# A minibinder for a Brevibacterium bacteriocin

The starting design is a helical minibinder of 85 residues that lies across strands and loops of its target, a bacteriocin from Brevibacterium. All structures and binding outcomes here are computed predictions, not measurements.

Target sequence: MASDTSSSNVSASSEQATSGEAIVQDEATGEGFTTQAKKSPGGGTWNFGSEKVTTKAGKQKKCYSHYFHCTKRHSGTAIIGSVNVTKTASKGKWANANAYGKRSQTCKTKWSANA

Starting binder: SIETAAELLARAAGVPISAARRYLRATNRQQQQQQQQDDGDGDDDDLDEIVERLVRKMERLEKTDPAAYREAMAAIQRFFQEEDA

Binder helix 2 rests Gln30 and Gln31 against target Trp94. Helix 4 follows a target loop, pairing Asp48 and Glu59 with target Lys93 and Lys91, respectively. Helix 5 sets Ile76 on target Phe68, Phe80 on target Trp94 and Gln81 on target Lys38. Each candidate is made from, and compared with, the baseline, meaning the best design so far. Swaps are always in the binder, and target residues are labelled as such.

1. The prediction for Gln81Ile is that binding goes down. Gln81 touches target Lys38 and Thr45 and makes a backbone hydrogen bond to the lysine. Isoleucine keeps only the packing against that lysine, so the lost bond and narrower contact may explain the drop.

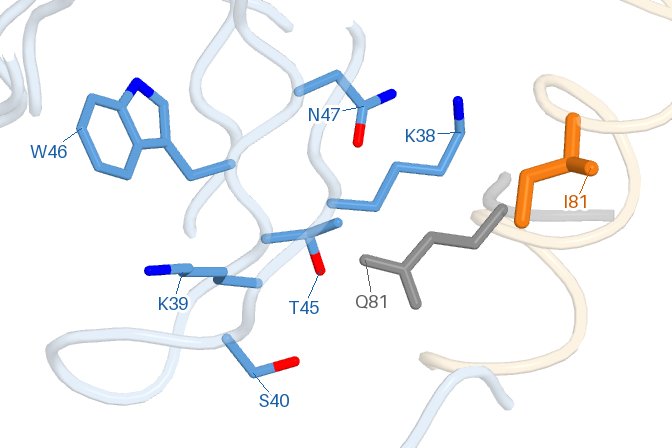
Gln81Ile beside target Lys38 and Thr45, with the old side chain in gray, the new one in orange and target residues in blue. Here and below, any dashes link polar atoms that lie close in one sampled model; the description keeps to bonds found in a majority of the models.

2. For Gln34Trp+Phe80Leu, modelled binding shows a large loss relative to the baseline. Gln34 originally lies against target Asn96, and Phe80 against target Trp94. The candidate cannot be placed reliably on the target, so contacts cannot show whether the added bulk at 34 or the missing ring at 80 is responsible.

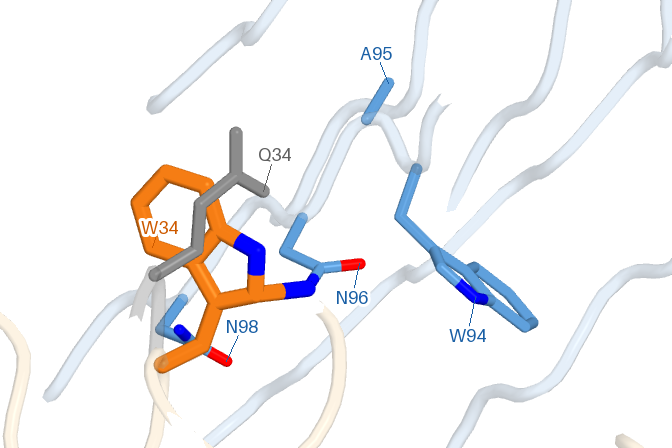
Gln34Trp near target Trp94 and Asn96.

3. Thr27Val is predicted to make a tighter binder, and it enters the baseline. Thr27, in helix 2, only grazes target Gly92 and Trp94, whereas valine settles against target Phe68. Replacing a hydroxyl with a methyl keeps the branched shape and probably gives the aromatic ring a better nonpolar partner.

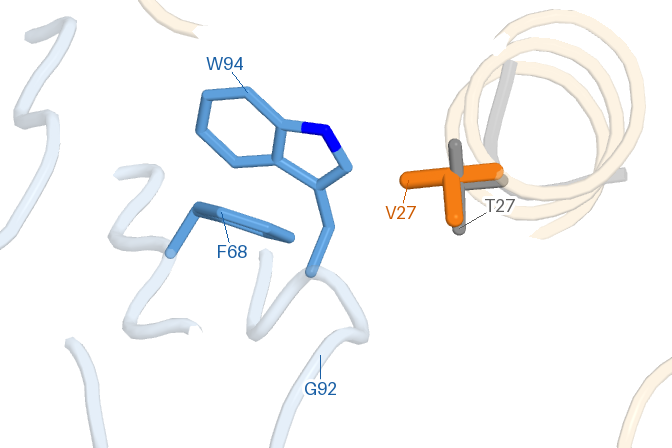
Thr27Val among target Phe68, Gly92 and Trp94.

4. The expectation is that Gln34Met+Tyr69Gly weakens binding. Methionine still touches target Asn96 but lacks the hydrogen bond that Gln34 makes to its backbone in the baseline. Glycine gives up both the packing and the hydrogen bond of Tyr69 with target Thr71, and may also loosen helix 5. Either swap could account for the loss.

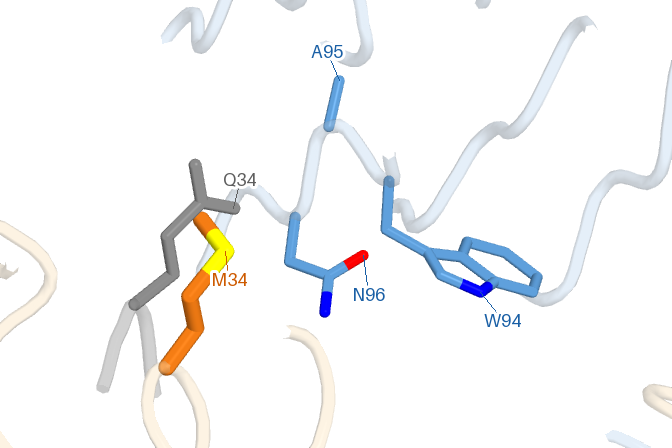
Gln34Met alongside target Trp94, Ala95 and Asn96.

5. The computed call for Gln30Thr is that binding is down. Gln30 lies on target Trp94 and hydrogen bonds to its backbone, while threonine hardly reaches it. The bond from binder Tyr23 to target Gly92 also disappears, suggesting that glutamine's reach helps seat helix 2 along this loop.

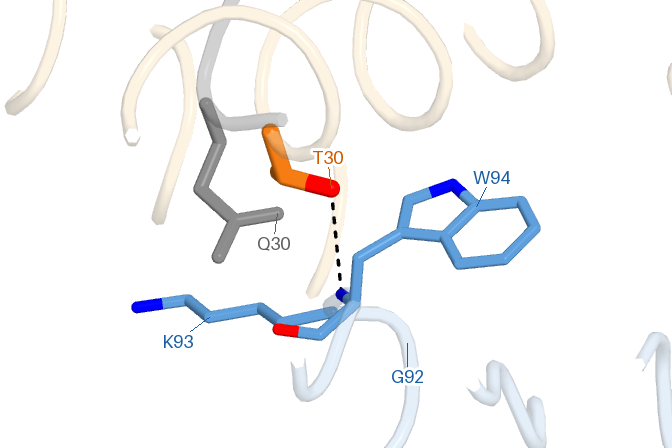
Gln30Thr next to target Gly92, Lys93 and Trp94.

6. For Phe80Leu+Gln81Ile, the predicted result is a loss of binding against the baseline. Leucine keeps the contact with target Trp94 and adds target Thr45 and Phe68, and Ile81 makes a backbone hydrogen bond to target Lys38. However, both positions lose their hydrogen bonds to target Asn47, and position 81 loses another to target Lys39. The new contacts apparently do not make up for these polar links.

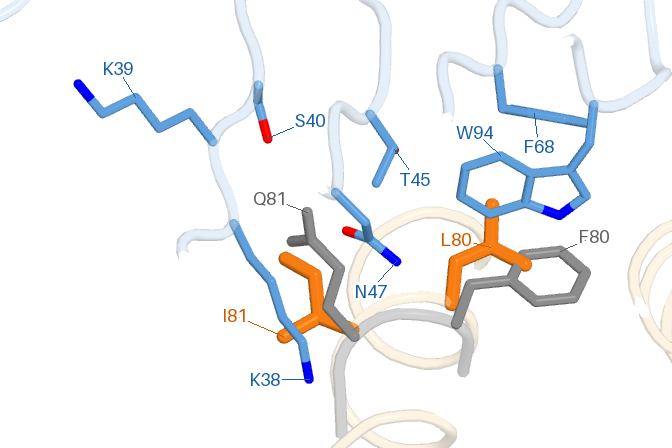
Phe80Leu+Gln81Ile with target Lys38, Asn47, Phe68 and Trp94.

7. Gln81Glu is expected to make a looser binder. An acid near target Lys38 could in principle form a salt bridge, but this glutamate merely brushes the lysine. Glutamine's hydrogen bonds to target Asn47 and the target Lys39 backbone are gone, perhaps because a carboxylate cannot donate hydrogen bonds as an amide can.

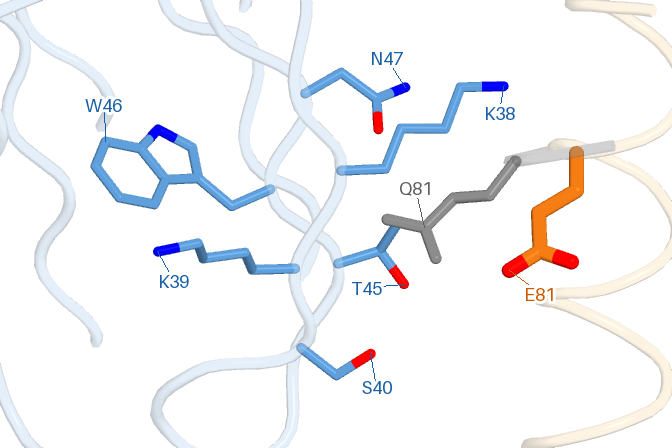
Gln81Glu near target Lys38, Lys39 and Asn47.

8. The prediction is that Met58Thr+Gln77Tyr greatly weakens binding. In the baseline, Met58 rests on target Cys70 and Gln77 hydrogen bonds to target Ser40. One swap shortens a nonpolar side chain and the other brings a large ring to a polar site, but no dependable bound arrangement emerges to show which matters.

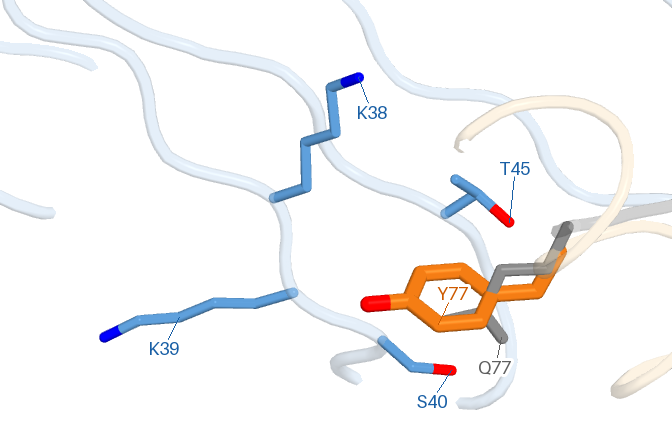
Gln77Tyr beside target Ser40 and Thr45.

9. The call for Val27His+Glu62Asn is that predicted binding falls sharply. The swaps replace the valine that meets target Phe68 and a glutamate that hydrogen bonds to target Thr71. A larger, more polar histidine may fit poorly where valine improves on threonine, although the candidate's placement is uncertain and neither swap is tested alone.

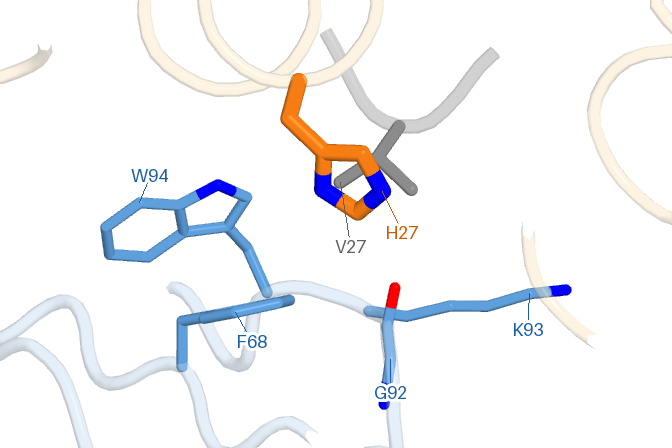
Val27His among target Phe68, Gly92 and Trp94.

10. For Val51Leu+Glu59Gln, computed binding shows a large loss. Leucine covers target Gly92 and Lys93 as valine does. Gln59 stays against target Thr71 but loses the salt bridge and packing with target Lys91, and some helix 5 contacts also vanish. The missing charge is a plausible cause, though extra bulk at 51 could contribute.

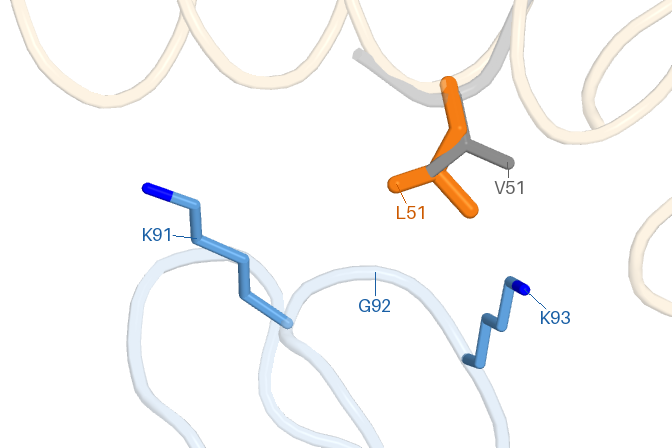
Val51Leu next to target Lys91, Gly92 and Lys93.

11. Gln35Arg+Met58Phe is modelled as a looser binder than the baseline. Gln35 touches and hydrogen bonds to target His66, whereas arginine only skims that area. Phe58 preserves methionine's contact with target Cys70. The lost histidine contact may matter, but so may hydrogen bonds lost elsewhere, to target Thr71 and Asn47.

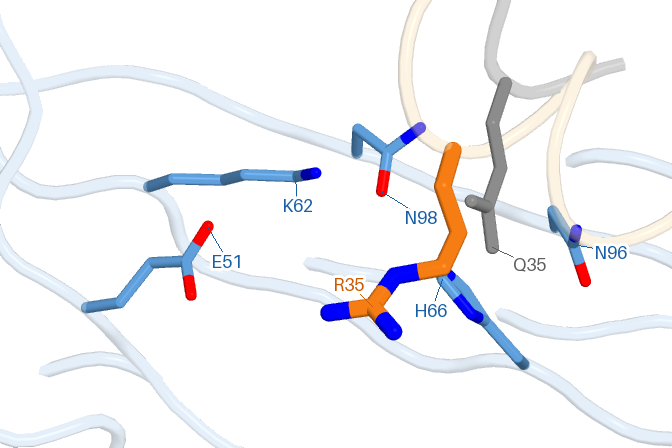
Gln35Arg near target His66, Asn96 and Asn98.

12. The expectation is that Tyr23His+Glu59Asp weakens binding severely. Tyr23 normally hydrogen bonds to the backbone of target Gly92, and Glu59 pairs with target Lys91. Both replacements are shorter, so reach may be the problem even with the negative charge retained. The modelled complex is too uncertain to confirm this.

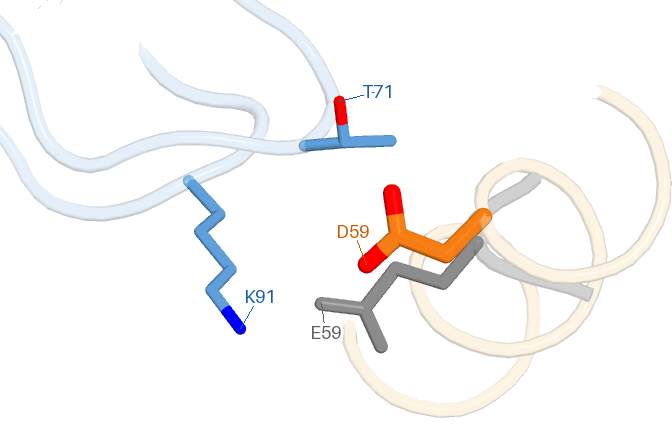
Glu59Asp with target Thr71 and Lys91, the candidate superimposed on the baseline's pose.

13. The prediction for Tyr23Ile+Val55Tyr is that binding is far down. Isoleucine has no hydroxyl to continue the bond to target Gly92, and Tyr55 puts a bulky ring where compact valine meets target Lys91. A lost bond and crowding are both possible, but there is no trustworthy pose in which to check either.

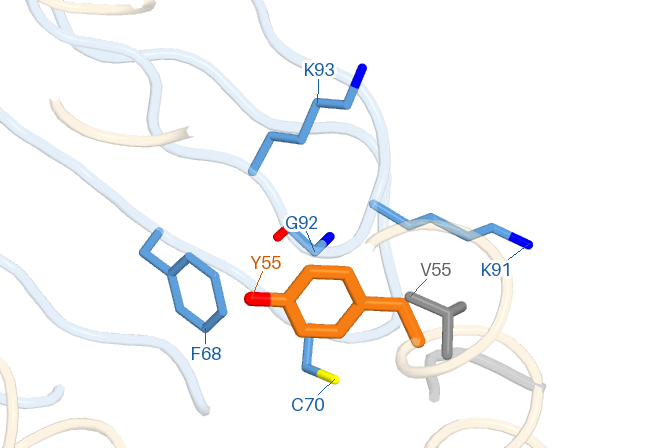
Val55Tyr near target Cys70 and Lys91, the candidate superimposed on the baseline's pose.

14. For Gln31His+Gln77Asn, predicted binding shows a gain, and both swaps join Thr27Val in the baseline. His31 retains the contact with target Trp94 and the backbone hydrogen bond to target Asn96, and adds packing and a hydrogen bond with target His66. Asn77 trades glutamine's bond to target Ser40 for bonds to target Thr45 and the target Gly43 backbone, while nestling against target Gly44. Both seem to match their polar neighbours better, and the credit cannot be divided.

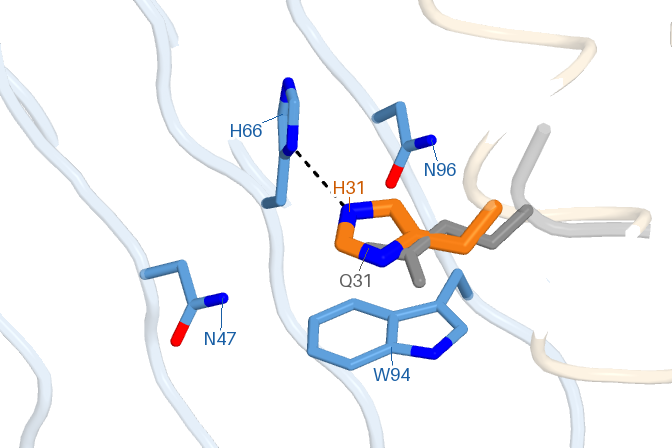
Gln31His among target His66, Trp94 and Asn96.

15. His31Met+Ile76Val is predicted to make a looser binder than this new baseline. Methionine stays on target Trp94 but loses the links to target His66 and Asn96. Valine, one carbon smaller than isoleucine, no longer holds target Phe68, and binder Val27 loses that ring too. Both the polar and the nonpolar losses probably count.

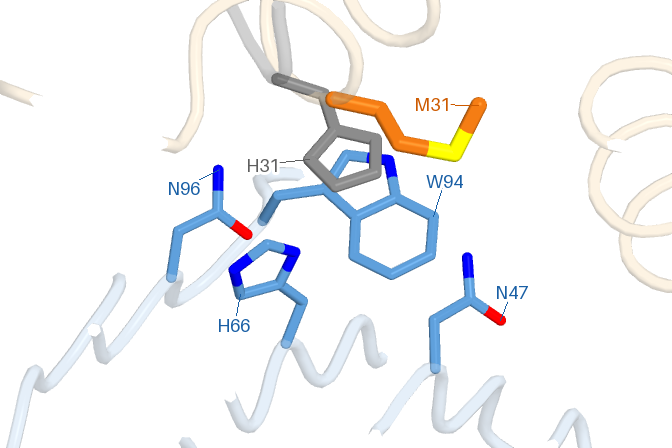
His31Met beside target His66, Trp94 and Asn96.

16. The expectation is that Gln81Ile+Ala85Gln strengthens binding, and both swaps are kept. In this baseline, Gln81 has already left target Lys38 and bonds to target Ser40. Isoleucine restores packing and a backbone hydrogen bond with the lysine, which also gains a salt bridge from binder Asp84. Ala85 only grazes target Gln36, and Gln85 finds no lasting partner, so contacts do not explain any part it plays. The contrast with candidates 1 and 6 may reflect the changed surroundings of position 81, the accompanying swap, or both.

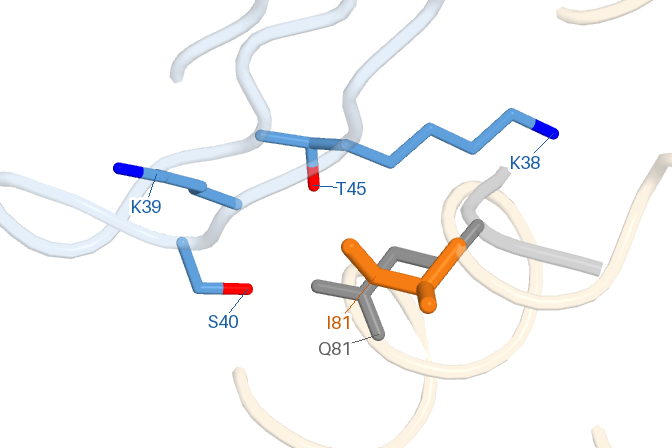
Gln81Ile with target Lys38, Ser40 and Thr45.

The best design overall is candidate 16, which carries Thr27Val+Gln31His+Gln77Asn+Gln81Ile+Ala85Gln. It is predicted to bind far better than the starting design, and its interface is modelled with confidence.

Final binder: SIETAAELLARAAGVPISAARRYLRAVNRQHQQQQQQDDGDGDDDDLDEIVERLVRKMERLEKTDPAAYREAMAAINRFFIEEDQ

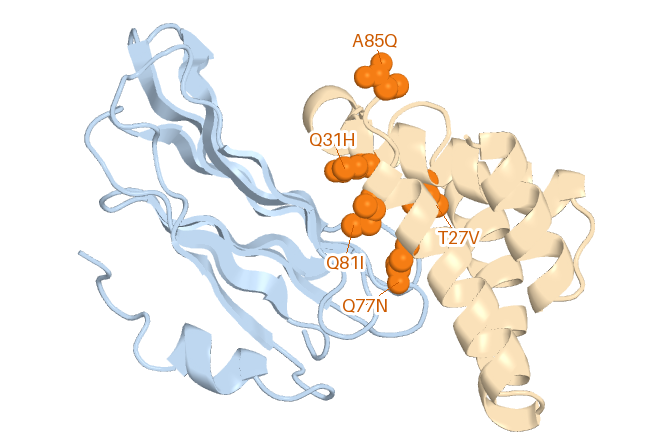
The whole final complex, with the target in pale blue, the binder in pale orange and side chains that differ from the start as orange spheres.

## What the target wants from a binder

The predictions favor nonpolar cover over target Phe68, Cys70 and Trp94, supplied by binder Val27, Met58, Met73, Ile76 and Phe80. A small, branched, nonpolar side chain at 27 has the clearest support, since it is the only gain from a single swap.

Around this patch, they favor hydrogen-bonding side chains of suitable length: Tyr23 and Gln30 for the backbone of target Gly92 and Trp94, His31 for target His66, Tyr69 for target Thr71, and Asn77 for target Gly43 and Thr45. In the best model, the acids Asp48, Glu59 and Asp84 pair with target Lys93, Lys91 and Lys38, respectively, while compact valines at 51 and 55 lie along the loop bearing the first two. Position 81 appears to depend on context: glutamine is preferred in the earlier designs, and isoleucine only alongside His31, Asn77 and Gln85.

The predictions disfavor threonine at 30 and glutamate at 81. Less certainly, because the swaps come in pairs, they also argue against neutralizing or shortening Glu59, removing the tyrosines at 23 and 69, shrinking Ile76 or Phe80, and putting rings at 27, 34, 55, 58 or 77.